# Side-chain swaps in a minibinder against a PilZ domain-containing protein

The target was a bacterial PilZ domain-containing protein.

Target sequence: MEDRRKDQRYDSKLDFSIKSPGDGLLSAQSVNVSARGLSCITSDAIPTMSKLNVQMELPFSNGAKEKFECTGVVVRSEKLDDGRFNVAIYFLEISEAMQGVVERYLAELA

Starting binder: SIEEFYIFLRKMGISEELARQFIKVLKQMLENGGEDFFEELVKILEEHPDDGEDLIEFLIEEYEEFIKEKQ

Predicted structure:
């Protein structure tokens, strides 16, 4: 039996920032989050297989917010009917500290 | 070629089962109008070998969703 908890995606609607080379800071809103990555909505196109920096503040039930930062890879980008983009991002080389932060956040959503 | 990419995945330490699953999904994605990012993906896997299997698993899931949306 494989541990499937890293594959579980949880609905999440958080505003956050993406920093990419040459484009500066872009705004995004999450759609779902997992231990391995997220999908989100952006107003700007982001090239598939490009690397970017994900910067999120993850809220917890005790009122605390923890910063999550990780290099990400855009693995899929689809233009939506309204002109926005649905973007899937994999968390590349995630540190043990940041893995812990996101997993604690996901545990509260379960 | 697809056969060369399978061999590459195995050299990167991707299990036989996962590599075969990804090749199957990749063929279906391309048949359904998906974009070909083969060269870019090879670079990422070479640069980040410790992420290999996790990245491939994530891609399989995303591509399966893309294929379902096209059907």
């Amino acid at each position: 039996m494989e541990d499937r908890r890293k594959d579980q995606r949880y609905d999440s609607k958080l505003d956050f920032s993406i920093k990419s080379p040459g484009d500066g800071l872009l705004s995004a809103q999450s759609v779902n989050v997992s231990a391995r990555g997220l999908s989100c909505i952006t107003s700007d196109a982001i090239p598939t297989m490009s690397k970017l920096n994900v910067q999120m503040e993850l809220p917890f039930s005790n009122g605390a917010k923890e910063k999550f930062e990780c290099t990400g890879v855009v693995v899929r980008s689809e233009k939506l009917d309204d002109g926005r983009f649905n973007v899937a991002i994999y968390f590349l080389e995630i540190s043990e500290a940041m893995q812990g932060v996101v997993e604690r956040y996901l545990a509260e959503l379960a | 070629s697809i056969e060369e990419f399978y061999i590459f995945l195995r050299k990167m330490g991707i299990s036989e089962e996962l590599a075969r699953q990804f090749i199957k999904v990749l063929k279906q994605m391309l048949e359904n109008g998906g974009e070909d990012f083969f060269e870019e993906l090879v670079k990422i896997l070479e640069e980040h070998p410790d992420d290999g299997e996790d990245l491939i698993e994530f891609l399989i899931e995303e591509y399966e969703e893309f294929i379902k949306e096209k059907q």

All structures and binding outcomes here were computed, not measured.

## 1. E40→R

E40, in the binder's third helix, rested against target M49. Swapping it for arginine left predicted affinity about the same, so the starting design remained the baseline. R40 still touched M49 and added a hydrogen bond to the backbone of target T48, suggesting that either charge suited this spot.

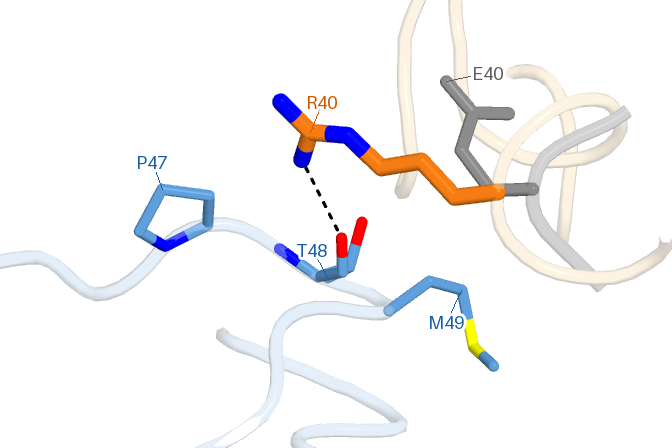
E40→R near target P47, T48 and M49, with the old side chain in gray, the new one in orange and target residues in blue. Each close-up shows one of several predicted models, with close polar atoms joined by dashes; some don't hold up in repeat predictions, and the text doesn't count them.

## 2. I56→V

I56, in the binder's fourth helix, had no lasting contact with the target. With valine there, modelled engagement was comparable to the baseline, which stayed. V56 also lay off the interface, where one less carbon probably mattered little.

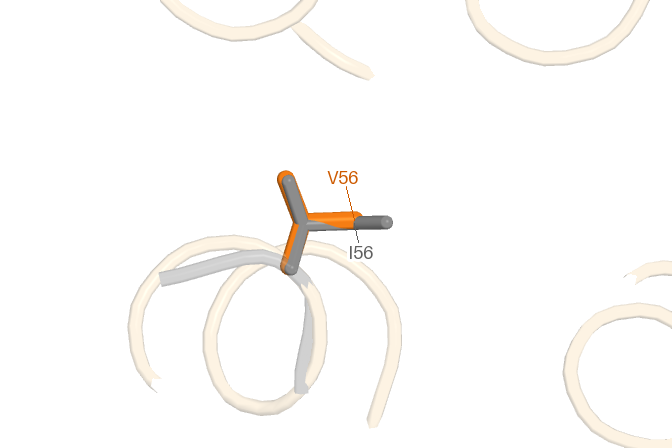
I56→V, with no target residue near enough to draw.

## 3. E35→Y

Binder loop residue E35 only grazed target T48. The computed verdict on tyrosine was neutral, and the swap was not kept. Y35 found no steady partner, so its ring apparently added nothing.

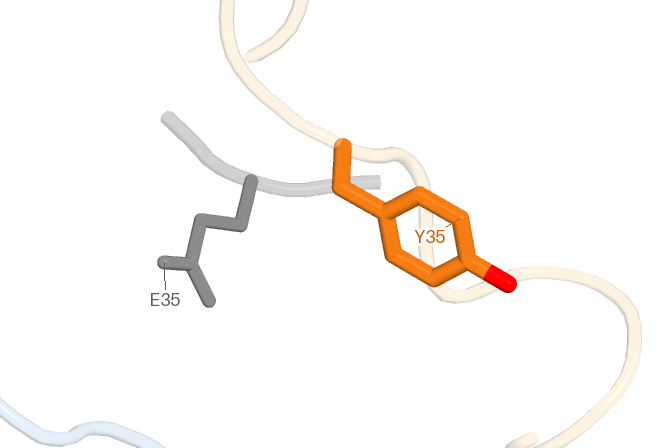
E35→Y, with the old binder overlaid on the new pose and no target residue within drawing range.

## 4. E61→D and E69→D

Both swaps shortened acids in the binder's fourth helix. E61 formed a salt bridge with target R9 near the like-charged D7, and E69 sat near target E78. Predicted affinity held roughly level, and the baseline stood. D61 hardly reached R9 and D69 left the interface, so reduced repulsion may have offset the lost bridge.

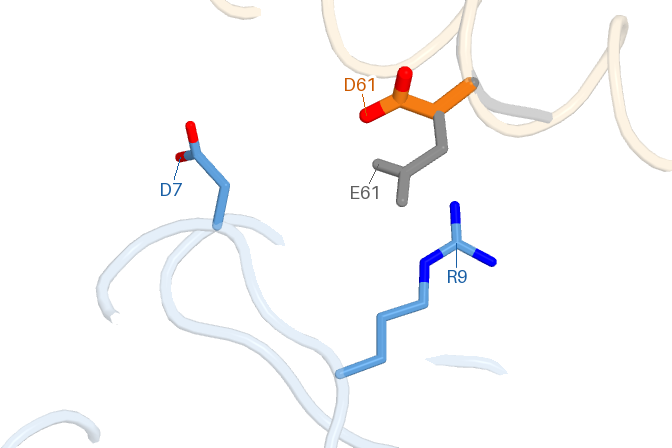
E61→D beside target D7 and R9.

## 5. E35→D and I44→N

Binder E35 brushed target T48, while I44, in the third helix, lay against target M49 and V73. Modelled engagement fell far below the baseline, and the pair was discarded. D35 had no steady contact, N44 retained only M49, and binder D51 lost its hold on target Y90. A polar amide on a hydrophobic patch was the likelier cause, though neither swap was tested alone.

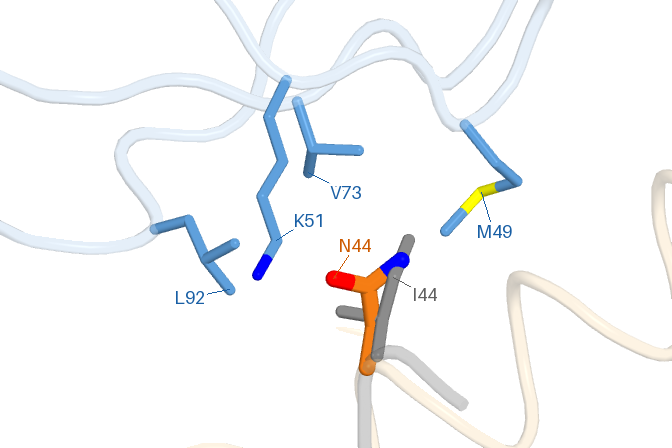
I44→N among target M49, K51, V73 and L92.

## 6. Y63→L

Y63, in the binder's fourth helix, lightly touched target M49 and V75. Leucine was predicted to stabilize binding, and this variant became the baseline. L63 itself made no steady target contact, but binder E62 now packed against V75, while binder F37 lost target T48. Removing the ring may have let the helix settle differently; the contacts gave no firmer explanation.

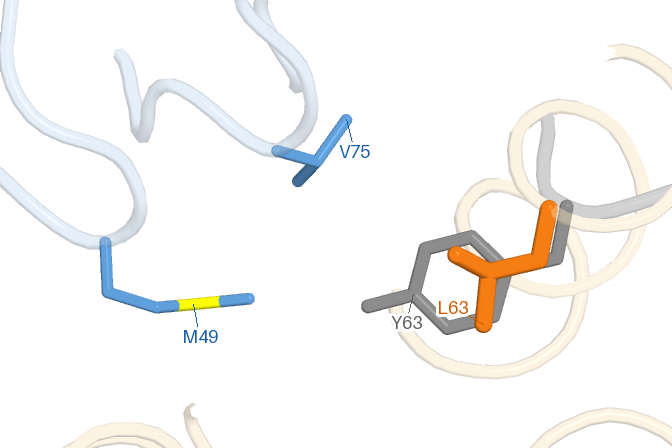
Y63→L near target M49 and V75.

## 7. I44→Y and L55→F

Binder I44 leaned on target M49, and L55, in the fourth helix, on target Y90. Together the two aromatic swaps sharply lowered predicted affinity and were set aside. F55 spread across target M49, V75 and Y90, but Y44 shifted to target L92, and binder H48 lost target K51. The ring at 44 may have crowded its neighbors, though the pair left the blame uncertain.

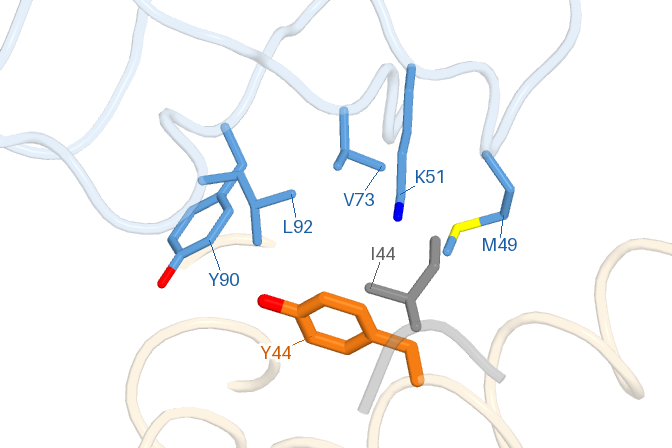
I44→Y among target M49, K51, V73, Y90 and L92.

## 8. F37→A and E69→M

Binder loop residue F37 lay against target M49, and binder E69 bridged to target R76 near E78. Computed engagement was greatly reduced, so the baseline stayed. A37 still reached M49, M69 merely skimmed E78, and binder D51 lost target Y90. Either the smaller hydrophobic surface or the missing salt bridge could have been responsible.

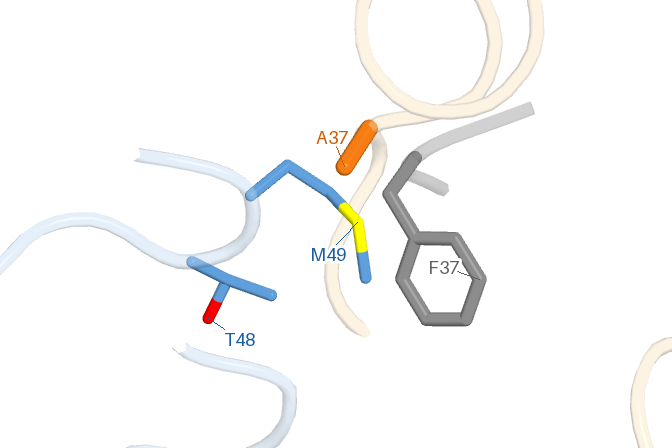
F37→A beside target T48 and M49.

## 9. E40→R and E62→D

Binder E40 touched target M49. E62, in the fourth helix, bridged to target R9 and R76 while packing against V75 and A88. The pair was predicted to be strongly destabilizing and was dropped. R40 again bonded to the target's T48 backbone, and D62 kept both bridges but lost V75 and A88. Since E40→R had been neutral on the earlier baseline, the shortened acid was the main suspect.

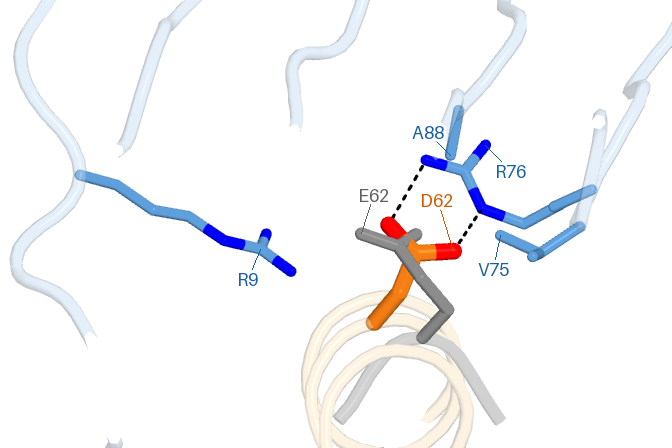
E62→D among target R9, V75, R76 and A88.

## 10. E57→R

E57, in the binder's fourth helix, lay along target R36 and formed a salt bridge with it. Arginine cut predicted affinity severely and was not kept. R57 sat near target R4 and R36, and binder I44 and L59 both lost target M49. Repulsion may have contributed, but this swap could not separate charge from the bulk of the arginine's tip.

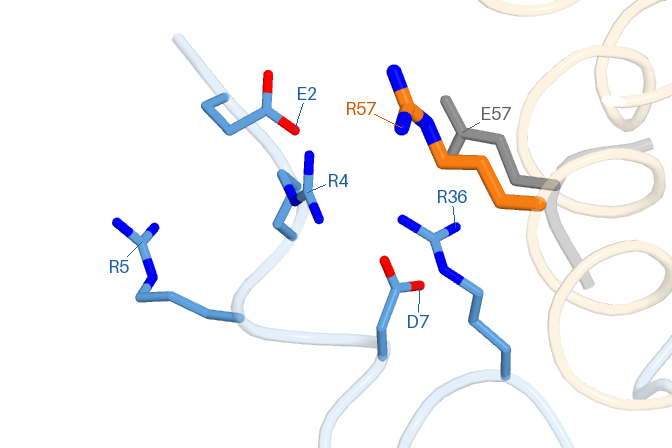
E57→R near target R4, R5, D7 and R36.

## 11. E62→K

This swap reversed the charge of binder E62, the partner of target R9 and R76. Modelled engagement dropped far below the baseline, which stood. K62 kept the packing on target V75 and A88 and hydrogen-bonded to target S39, but lost both bridges and faced the positive R9. Packing apparently could not replace an acid between two arginines.

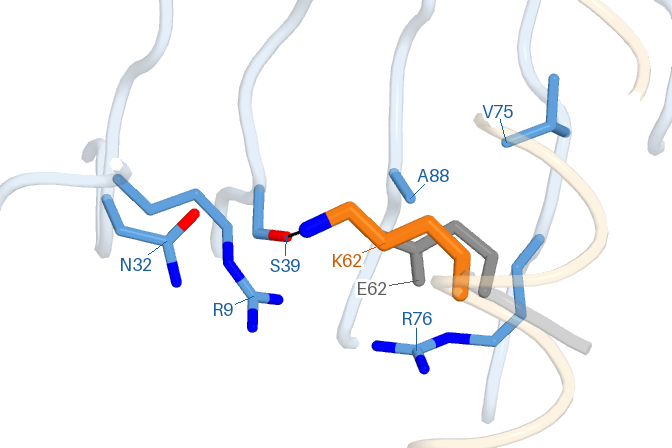
E62→K among target R9, S39, V75, R76 and A88.

## 12. E57→K

Lysine replaced binder E57, which paired with target R36. The predicted effect on binding was neutral, and the baseline was retained. K57 sat near R36 without a bridge, while binder D54 gained packing against that arginine. The bridge therefore seemed dispensable, and positive charge alone could not explain the result with R57.

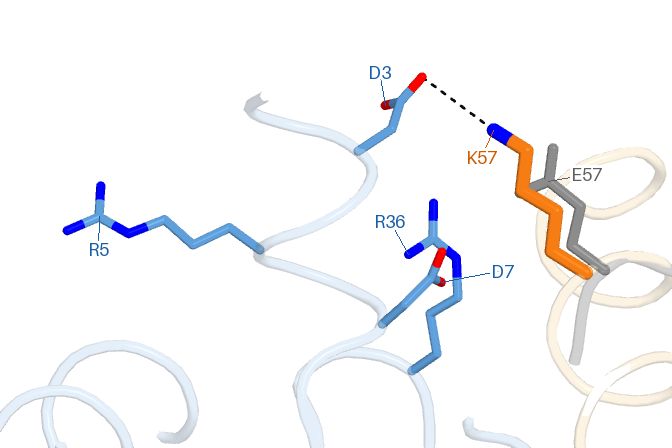
E57→K near target D3, R5, D7 and R36.

## 13. E57→R and E62→L

These swaps removed the binder acids that paired with target R36 and with target R9 and R76, respectively. Predicted affinity fell steeply, and the variant was rejected. Its placement on the target was too uncertain to read contacts from. E57→R had already been costly alone, so the leucine's share was unknown.

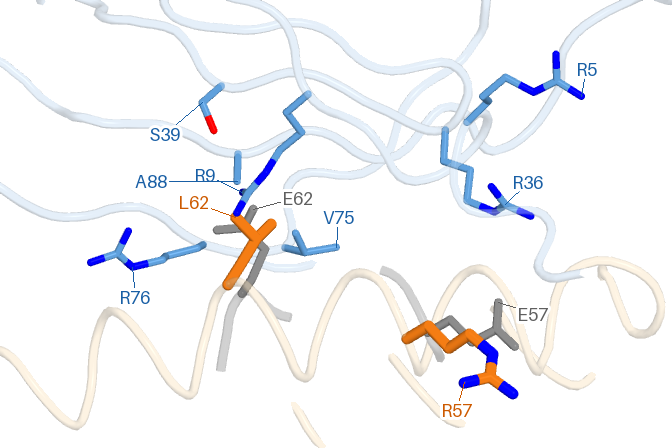
E57→R and E62→L near target R9, R36, V75, R76 and A88.

## 14. E57→F

Here phenylalanine took the place of binder E57 alongside target R36. Computed engagement was much poorer than the baseline's, and the swap was dropped. F57 scarcely met R36, and binder I44 moved from target M49 to L92. Perhaps this position accepted slender chains like glutamate and lysine more readily than broad, flat groups, although the contacts did not establish that.

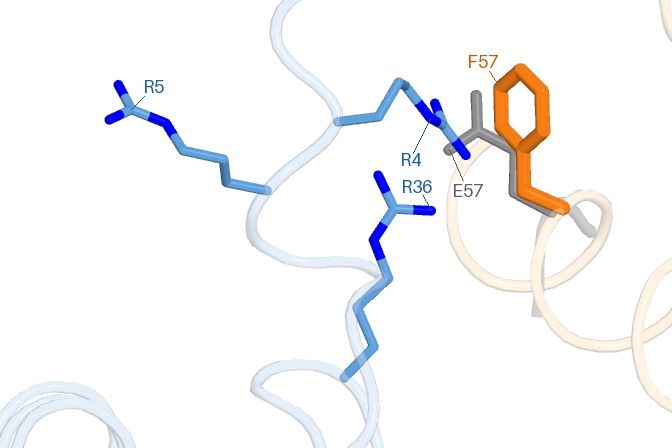
E57→F near target R4, R5 and R36.

## 15. R20→K and E62→D

R20, in the binder's second helix, had no steady target contact; binder E62 engaged target R9, R76, V75 and A88. The computed verdict was heavily destabilizing, so the baseline stayed. K20 remained off the interface, and D62 again kept its bridges but lost V75 and A88. Two large losses sharing D62 suggested that glutamate's length mattered as well as its charge.

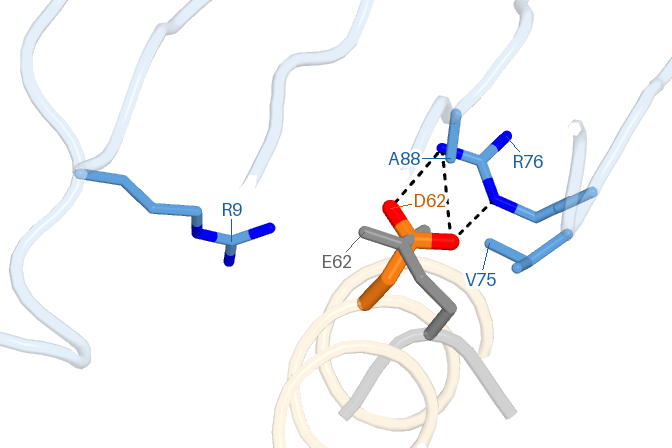
E62→D beside target R9, V75, R76 and A88.

## 16. F37→Y and L55→F

Binder F37 touched target M49, and binder L55 touched target Y90. The two swaps raised predicted affinity, and both entered the baseline. Y37 covered target T48 as well as M49, while F55 spanned target M49, V73, V75 and Y90. Fuller coverage of this hydrophobic patch was a plausible reason, though neither swap could be credited alone. The result also pointed toward Y44 as the problem in variant 7.

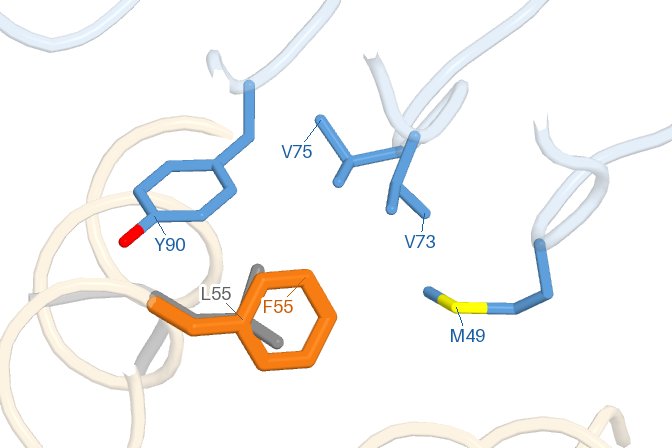
L55→F against target M49, V73, V75 and Y90.

## 17. E61→Y

Binder E61 formed a salt bridge with target R9. With tyrosine, modelled engagement fell below the new baseline, which stood. Y61 packed against R9 instead, and binder I44 lost target K51 and V73. Since aspartate had been tolerated earlier with little R9 contact, the ring's bulk or the missing charge may have mattered more than the bridge itself.

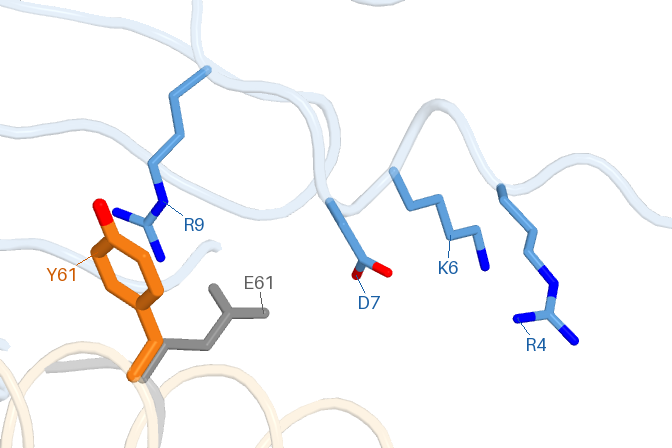
E61→Y near target R4, K6, D7 and R9.

## 18. E62→Q

Glutamine kept the shape of binder E62 but removed the charge that paired with target R9 and R76. It was predicted to destabilize binding and was not adopted. Q62 still packed against target V75 and A88 and hydrogen-bonded to R76, but both salt bridges were gone. The right length without the charge appeared insufficient.

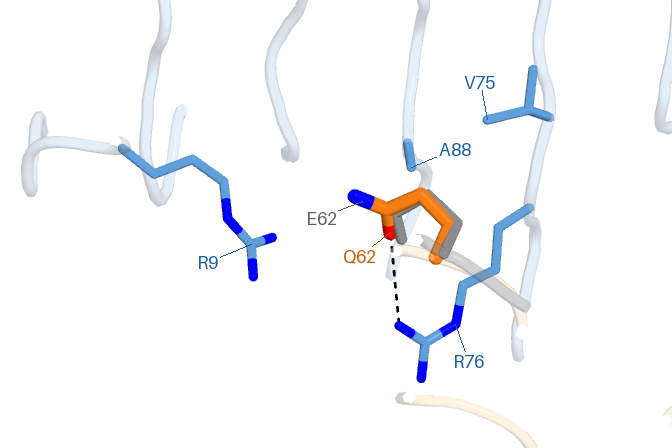
E62→Q among target R9, V75, R76 and A88.

## 19. E47→K and D51→N

E47, in the binder's third helix, bridged to target K51. Binder D51, in the fourth, hydrogen-bonded to target Y90 and the E93 backbone and packed against Y90, L92 and E93. The pair lowered predicted affinity and was not kept. K47 hardly touched the target's K51, while N51 bonded to Y90 and the L92 backbone but lost the packing. Either loss could have outweighed any relief of repulsion with E93.

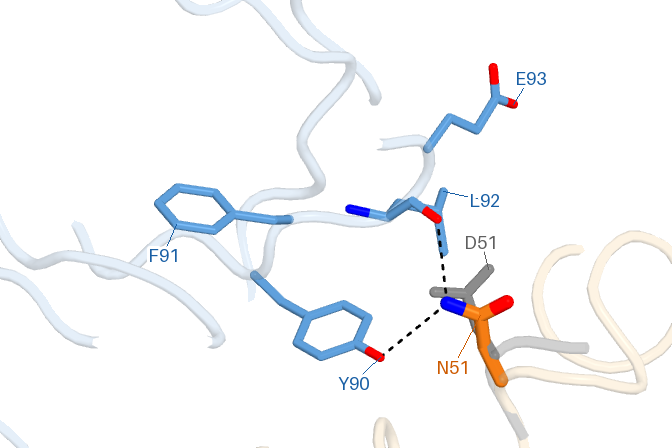
D51→N beside target Y90, F91, L92 and E93.

## The best design

The best design was variant 16, carrying F37→Y, L55→F and Y63→L. It was predicted to bind far better than the starting design, with a confidently modelled interface.

Final binder: SIEEFYIFLRKMGISEELARQFIKVLKQMLENGGEDYFEELVKILEEHPDDGEDFIEFLIEELEEFIKEKQ

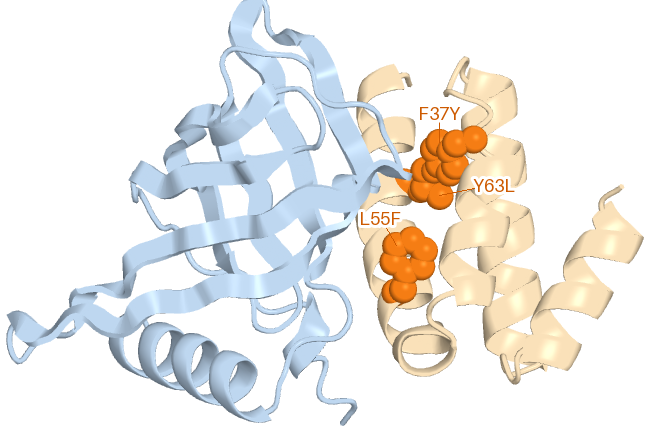
The final complex, with the target in pale blue, the binder in pale orange and the side chains changed from the start as orange spheres.

## What this target wants from a binder

The predictions favored hydrophobic cover over target M49, V73, V75 and Y90, supplied by binder I44, F55, F58 and L59, with Y37 at the edge. Aromatic rings at 37 and 55 did well together, as did leucine at 63, just off the interface. Variants with alanine at 37, or asparagine or tyrosine at 44, fared badly, though each carried a second swap.

Around that patch, the predictions favored acids facing the target's basic residues. The clearest case was binder position 62, where glutamate had both the charge for target R9 and R76 and the reach for V75 and A88; every variant replacing it scored worse. Binder E47 and D51 were best kept, along with an acid at 61. Binder H48, D54 and F58 made prominent contacts but were never swapped.

Binder E57, which paired with target K6 in the final model, could become lysine, but arginine and phenylalanine were swaps to avoid. Binder positions 35, 40 and 56 tolerated the single swaps tried, with no predicted gain.